Interviewer: What surface does this minibinder cover on its target, a bacterial TNT domain-containing protein?

Designer: Mostly loops and a short helical stretch, forming an aromatic, hydrophobic patch with basic residues along its edges. All structures and outcomes here are computed, and none rests on a binding measurement.

Interviewer: The target sequence is MLSRPCGFLKDPIKTSLSPGTKIDIYGYSTGYYASPVGTPAEMRALVPGYLERPHTVYEAVKPVDTLSGQAMPWFGQPGLGTQYKFTQSFETMLKRGIIREVDK

The starting binder, our first parent sequence, is QEYFNPSKFIKENKLSIEEEGLLYILMQYEEEDDNFFNYKKTIKRFKILKKLNKEDPKFKKLLKEFMKTGSQKKEKELIKMFEEYLKKQ

Here is the predicted structure of the unmutated complex.
Amino acid sequence: MLSRPCGFLKDPIKTSLSPGTKIDIYGYSTGYYASPVGTPAEMRALVPGYLERPHTVYEAVKPVDTLSGQAMPWFGQPGLGTQYKFTQSFETMLKRGIIREVDK
Amino acid sequence: QEYFNPSKFIKENKLSIEEEGLLYILMQYEEEDDNFFNYKKTIKRFKILKKLNKEDPKFKKLLKEFMKTGSQKKEKELIKMFEEYLKKQ
């Protein structure tokens, strides 16, 4: 899980993900950060052990507002992959029907 | 205005992977603040956190285990130990 604003290389921008957009996490539904599906692990610059966390894919069912920006280089990884920070946890967005869990 | 930039700090100070792990823990601790990280305050805390990691073998071992496994429980425990250590400074 990336920290507040230090996980972004530069100040992130507000954007909206369209219905059908797929994102994924290496983590738990209580988190707030995701990347576009297919983002290589090294571009996420995760804590090394985070790749051992559950991998879950979500799909936007409704438009969802998020902060978007590049992951900073960290842990010897290049980073620079797009990452999103949501204002609601994945668990909350699931309960509200904003996203759904989908097959990888 | 003096914002703390973790990416720049890591590069300029050539932090080890272990030190990057400490910085990660510090950033999680500070994430609860409403403002961007204050440069001077964050640097001071990082030095204190490095001292904790050097002096407390339990903390050092827990950090290594967290970085290896990604355990959320261990992450929270590291943050709690750091918070408690700060109160004693």

What happens with isoleucine in place of the binder's Ser7, aspartate in place of Glu30 and glutamine in place of Met67?

Designer: Predicted binding is much weaker, with no reliable pose. In the parent, Ser7 rests against target Met72, Met67 meets target Phe75 and Gly49, and Glu30 has no lasting contact. Crowding at 7 or lost hydrophobic packing at 67 could be responsible.

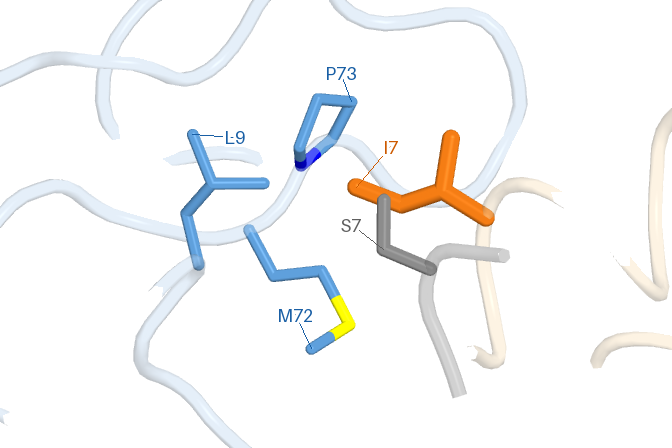
Isoleucine in place of Ser7 near target Leu9, Met72 and Pro73, with the old side chain gray, the new orange and the target blue. The close-ups each come from a single predicted structure, whose polar contacts are dashed; the description keeps to bonds found in a majority of the models.

Interviewer: And phenylalanine in place of Tyr24?

Designer: That is predicted to be helpful, and becomes the parent sequence. This second-helix ring still packs against target Val47, Tyr50, Trp74 and Phe75, losing only its hydrogen bond to Tyr50. Perhaps burying a hydroxyl in such hydrophobic surroundings costs more than the bond repays.

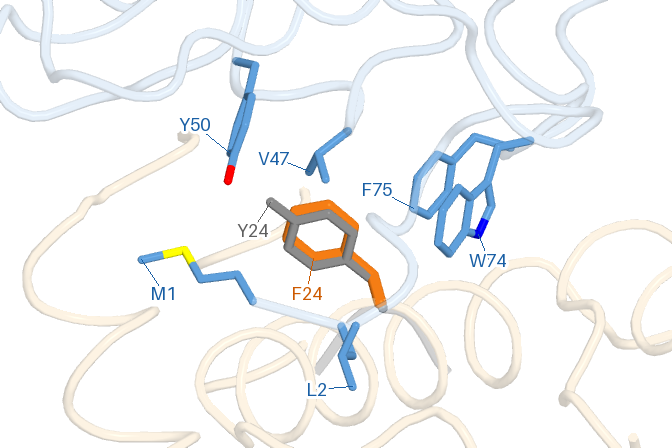
Phenylalanine in place of Tyr24, with target Val47, Tyr50, Trp74 and Phe75.

Interviewer: What about tyrosine in place of Phe66?

Designer: The variant is inferior by the score. The fourth-helix ring stays against target Val47 and Tyr50 and adds a hydrogen bond to Tyr50. However, binder Glu20 loses its backbone bond to target Trp74, and binder Gln72 leaves target Tyr28, suggesting that the hydroxyl shifts the fit.

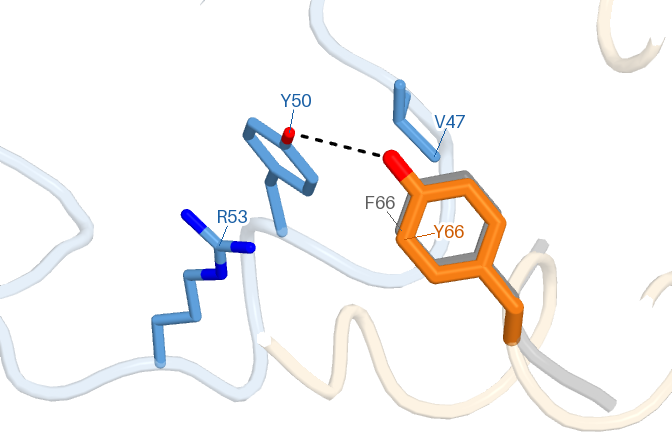
Tyrosine in place of Phe66, with target Val47, Tyr50 and Arg53.

Interviewer: Glycine in place of Ser7, tyrosine in place of both Glu31 and Gln72, and leucine in place of Phe37?

Designer: Together they are predicted to be very harmful. Tyr31 forfeits glutamate's salt bridge to target Lys85 and hydrogen bond to Tyr33. Leu37 loses the ring's packing on target Arg4 and Cys6, and Gly7 only grazes target Met72. Tyr72 still meets target Tyr28.

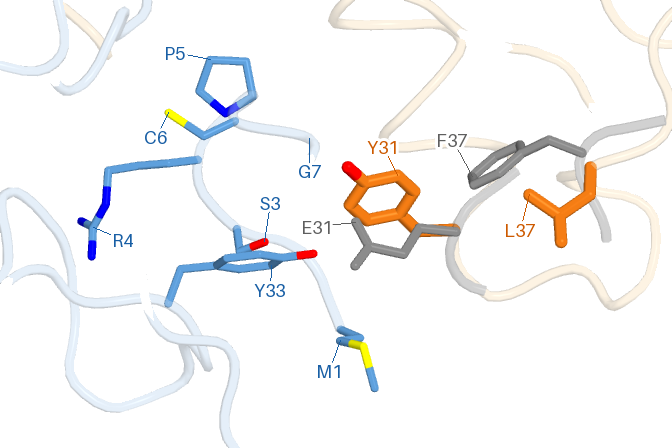
Tyrosine in place of Glu31 and leucine in place of Phe37, with target Arg4, Cys6 and Tyr33.

Interviewer: Lysine in place of Glu2, glutamate in place of Tyr3, glutamine in place of Glu20 and asparagine in place of Gln89?

Designer: Predicted binding is stronger, so all are carried forward. Gln20 keeps glutamate's contacts with target Trp74 and Phe75, and a neutral amide may suit that patch better. Positions 2 and 89 stay off the interface, while Glu3 sits near the like-charged target Asp11. Binder Phe37 gains contact with target Pro5, but no single mutation can be credited.

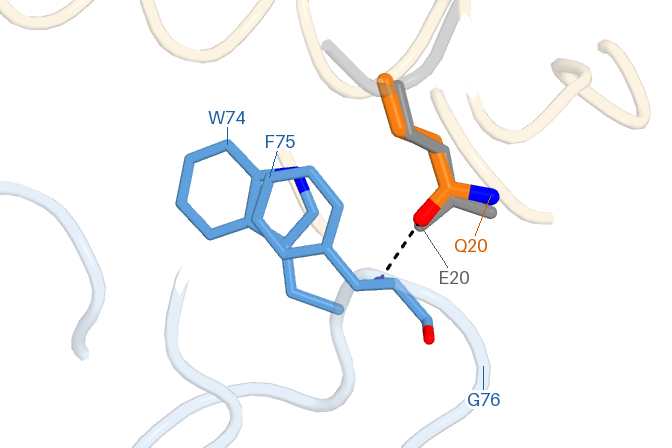
Glutamine in place of Glu20, with target Trp74, Phe75 and Gly76.

Interviewer: Glutamate in place of Tyr39, with tyrosine in place of Phe59?

Designer: This pair is superior by the score and joins the parent sequence. The contacts don't explain why: neither position touches the target steadily, before or after, and binder Phe37 loses its packing on target Pro5 and Cys6.

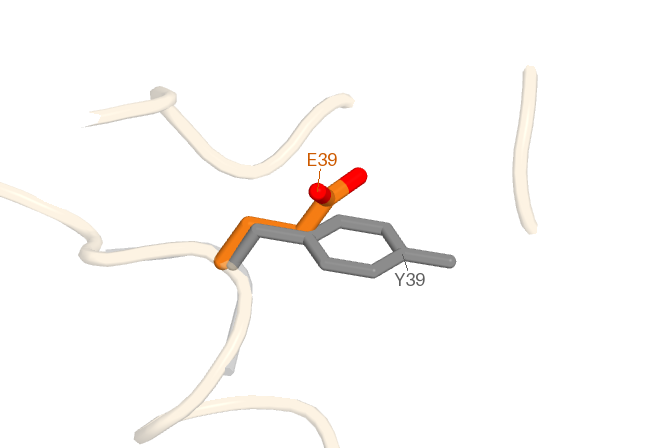
Glutamate in place of Tyr39, with no target residue near enough to draw.

Interviewer: Valine in place of Ile10, lysine in place of Gln20 and methionine in place of Gly21?

Designer: Predicted binding is far weaker, and the binder finds no dependable placement. In the parent, these positions face target Trp74 and Phe75. Valine shortens a packing side chain, lysine brings charge, and methionine adds bulk where there may be little room.

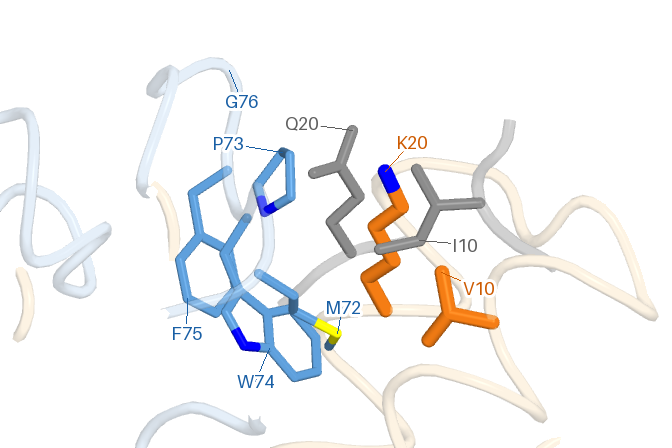
Lysine in place of Gln20 and valine in place of Ile10, with target Trp74 and Phe75.

Interviewer: Leucine in place of both Ile17 and Phe24, and arginine in place of both Lys68 and Glu75?

Designer: The variant is greatly inferior by the score, and its pose is uncertain. It alters Ile17, which leans on target Phe75, and removes the central ring. Lys68 only brushes the target, but fifth-helix Glu75 bonds to target Tyr50 and Arg53, and an arginine there would probably repel Arg53.

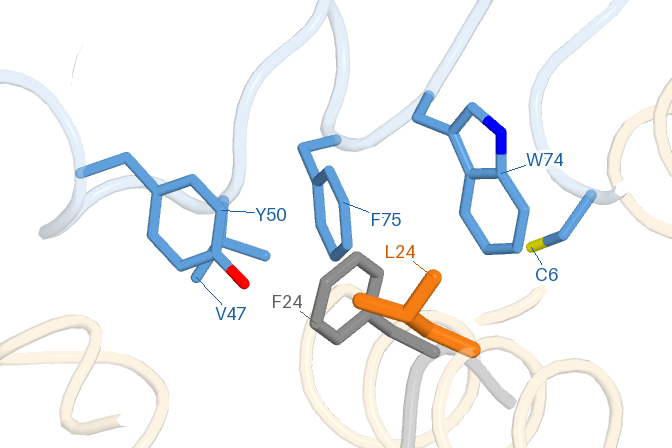
Leucine in place of Phe24, with target Val47, Tyr50, Trp74 and Phe75.

Interviewer: Glutamate in place of Gln72 alone?

Designer: That is predicted to be harmless, with no real gain, so the parent stays. Both side chains pack against target Tyr28, a contact that seems indifferent to the added charge.

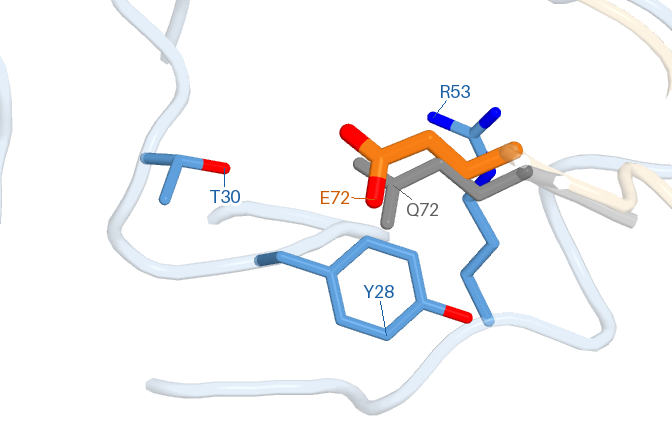
Glutamate in place of Gln72, with target Tyr28, Thr30 and Arg53.

Interviewer: Suppose we restore tyrosine in place of Glu3, glutamate in place of Gln20 and phenylalanine in place of Tyr59?

Designer: Predicted binding is weaker. Tyr3 trades the unfavorable charge near target Asp11 for packing on Arg4, Glu20 keeps glutamine's contacts, and Phe59 remains off the interface. Binder Met27 and Phe37 even gain packing, so contacts don't account for the decline.

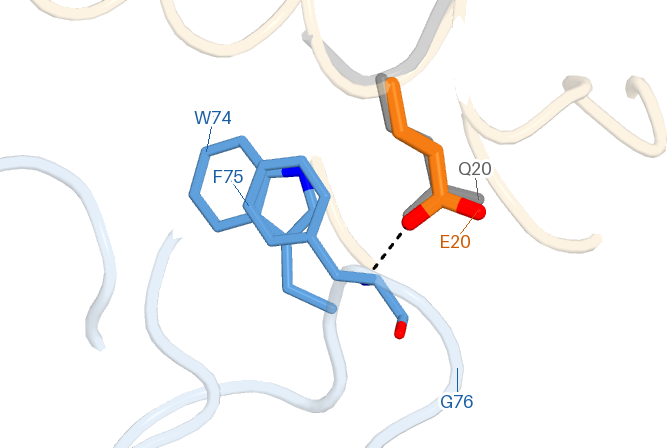
Glutamate in place of Gln20, with target Trp74, Phe75 and Gly76.

Interviewer: Valine in place of Phe4, isoleucine in place of Asn35, arginine in place of Lys68 and leucine in place of Gly70?

Designer: These are predicted to be severely harmful, leaving no trustworthy pose. The first three barely reach the target in the parent. Gly70 bonds through its backbone to target Arg53, and its loop may need a shape that leucine resists, though that mutation isn't isolated.

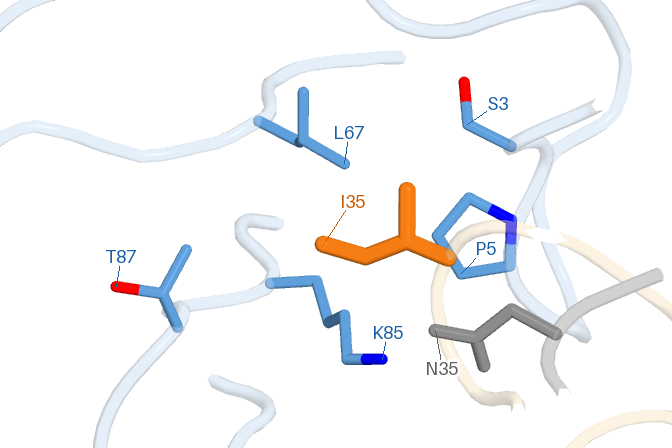
Isoleucine in place of Asn35, overlaid on the parent's pose, with target Ser3, Pro5 and Lys85.

Interviewer: Aspartate in place of Gln20, lysine in place of both Phe24 and Glu75, and arginine in place of Gln28?

Designer: By the score this is far inferior, with no convincing complex. Gln28 is marginal to the interface, but aspartate may be too short for glutamine's bond to the target Phe75 backbone. Lys24 would bury a charge in the hydrophobic patch, and Lys75 would face target Arg53.

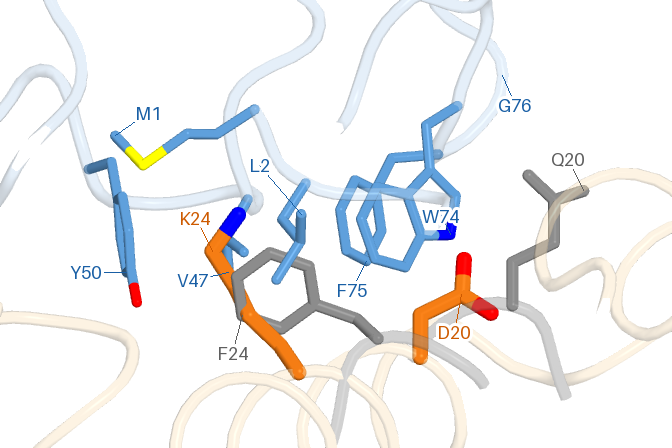
Lysine in place of Phe24 and aspartate in place of Gln20, with target Tyr50, Trp74 and Phe75.

Interviewer: Methionine in place of Phe24, arginine in place of Glu31, tyrosine in place of Phe66 and glutamate in place of Lys68?

Designer: The combination is predicted to be harmful. Met24 keeps most of the ring's packing but misses target Tyr50. Arg31 gives up the bonds to target Tyr33 and Lys85. Tyr66 again bonds to target Tyr50, while Glu68 stays peripheral.

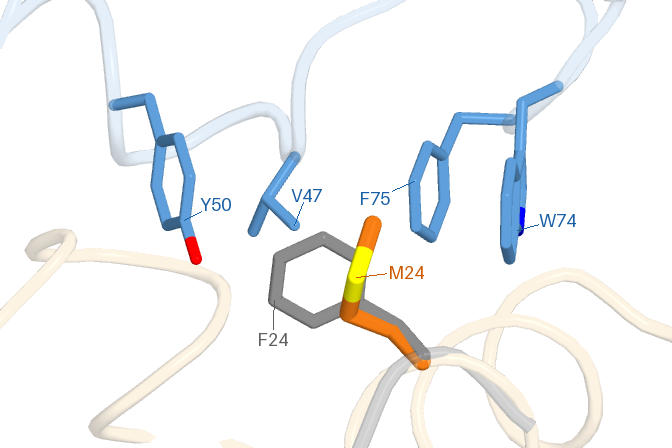
Methionine in place of Phe24, with target Val47, Tyr50, Trp74 and Phe75.

Interviewer: Arginine in place of both Glu3 and Glu31, glycine in place of Pro6 and alanine in place of Glu75?

Designer: Predicted binding is much weaker. The salt bridges to target Lys85 and Arg53 vanish, which probably outweighs Arg31's new backbone bond to target Arg4. Arg3 makes no lasting contact, Gly6 loosens from target Met72, and binder Gln20 loses target Trp74.

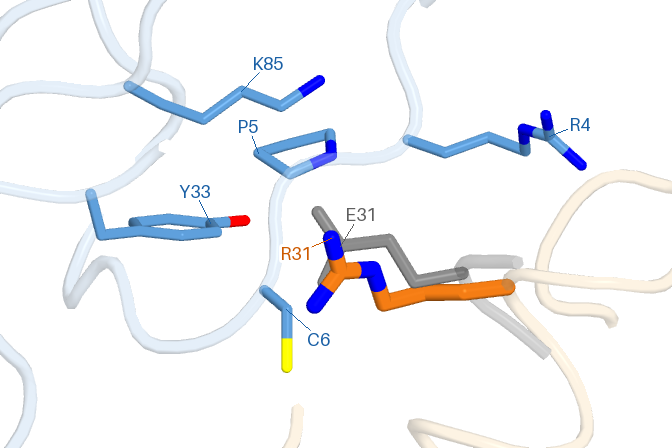
Arginine in place of Glu31, with target Arg4, Tyr33 and Lys85.

Interviewer: Valine in place of Phe4, and asparagine in place of both Glu31 and Glu75?

Designer: This is markedly inferior by the score. Val4 loses a faint touch on target Arg4. Asn31 packs on that arginine instead of bonding to target Tyr33 and Lys85, and Asn75 only skims target Tyr50. Both salt bridges go without any charge reversal, suggesting that short, neutral amides cannot replace these glutamates.

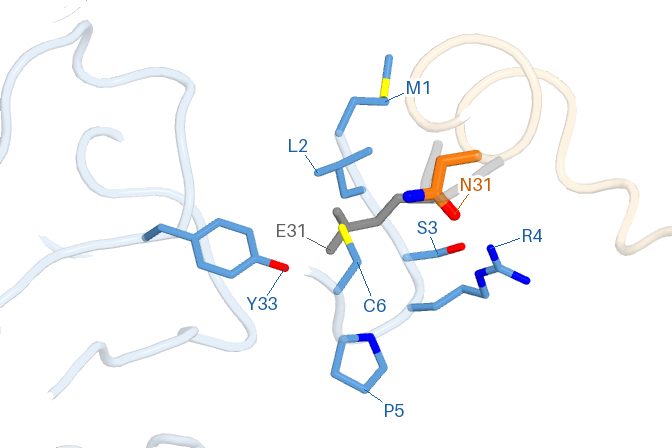
Asparagine in place of Glu31, with target Arg4, Cys6 and Tyr33.

Interviewer: Aspartate in place of Asn5, alanine in place of Ser7 and glutamate in place of Asn35?

Designer: These are predicted to be helpful, and are kept. Both asparagines barely meet the target, whereas Asp5 forms a salt bridge with target Arg4, and Glu35 packs on target Leu2 and bonds backbone to backbone with Ser3. Binder Phe37 also engages Ser3, and Ala7 still meets target Met72. Together, these new contacts plausibly outweigh binder Gln20's loss of target Trp74.

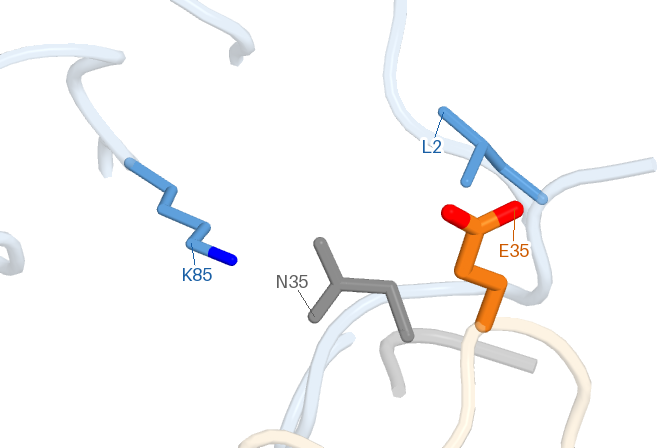
Glutamate in place of Asn35, with target Leu2 and Lys85.

Interviewer: Which design comes out best?

Designer: That last variant, far superior to the start by the score, with a confidently predicted interface: QKEFDPAKFIKENKLSIEEQGLLFILMQYEEEDDEFFNEKKTIKRFKILKKLNKEDPKYKKLLKEFMKTGSQKKEKELIKMFEEYLKKN

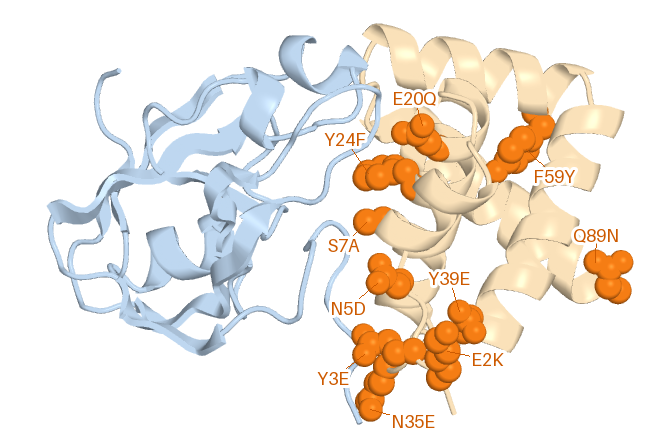
The final complex, with the target pale blue, the binder pale orange and side chains differing from the start as orange spheres.

Interviewer: So what does this target want from a binder?

Designer: The predictions favor a hydrophobic center: binder Phe24 and Phe66 against target Val47 and Tyr50, with Phe24, Ile10, Ile17 and Met67 covering target Trp74 and Phe75, and neutral Gln20 alongside. Around it they favor acids facing the target's bases: Glu31 for Lys85, Glu75 for Arg53 and Asp5 for Arg4. Pro6 and a small residue at 7 suit target Met72, while the backbones of Glu35 and Phe37 hold target Ser3, and that of Gly70 holds target Arg53.

They disfavor tyrosine at 24 or 66, despite the extra hydrogen bond. Less certainly, since those mutations come in groups, they argue against nonaromatic residues at 24, bulk at 21 or 70, and removing or reversing the charge at 31 or 75.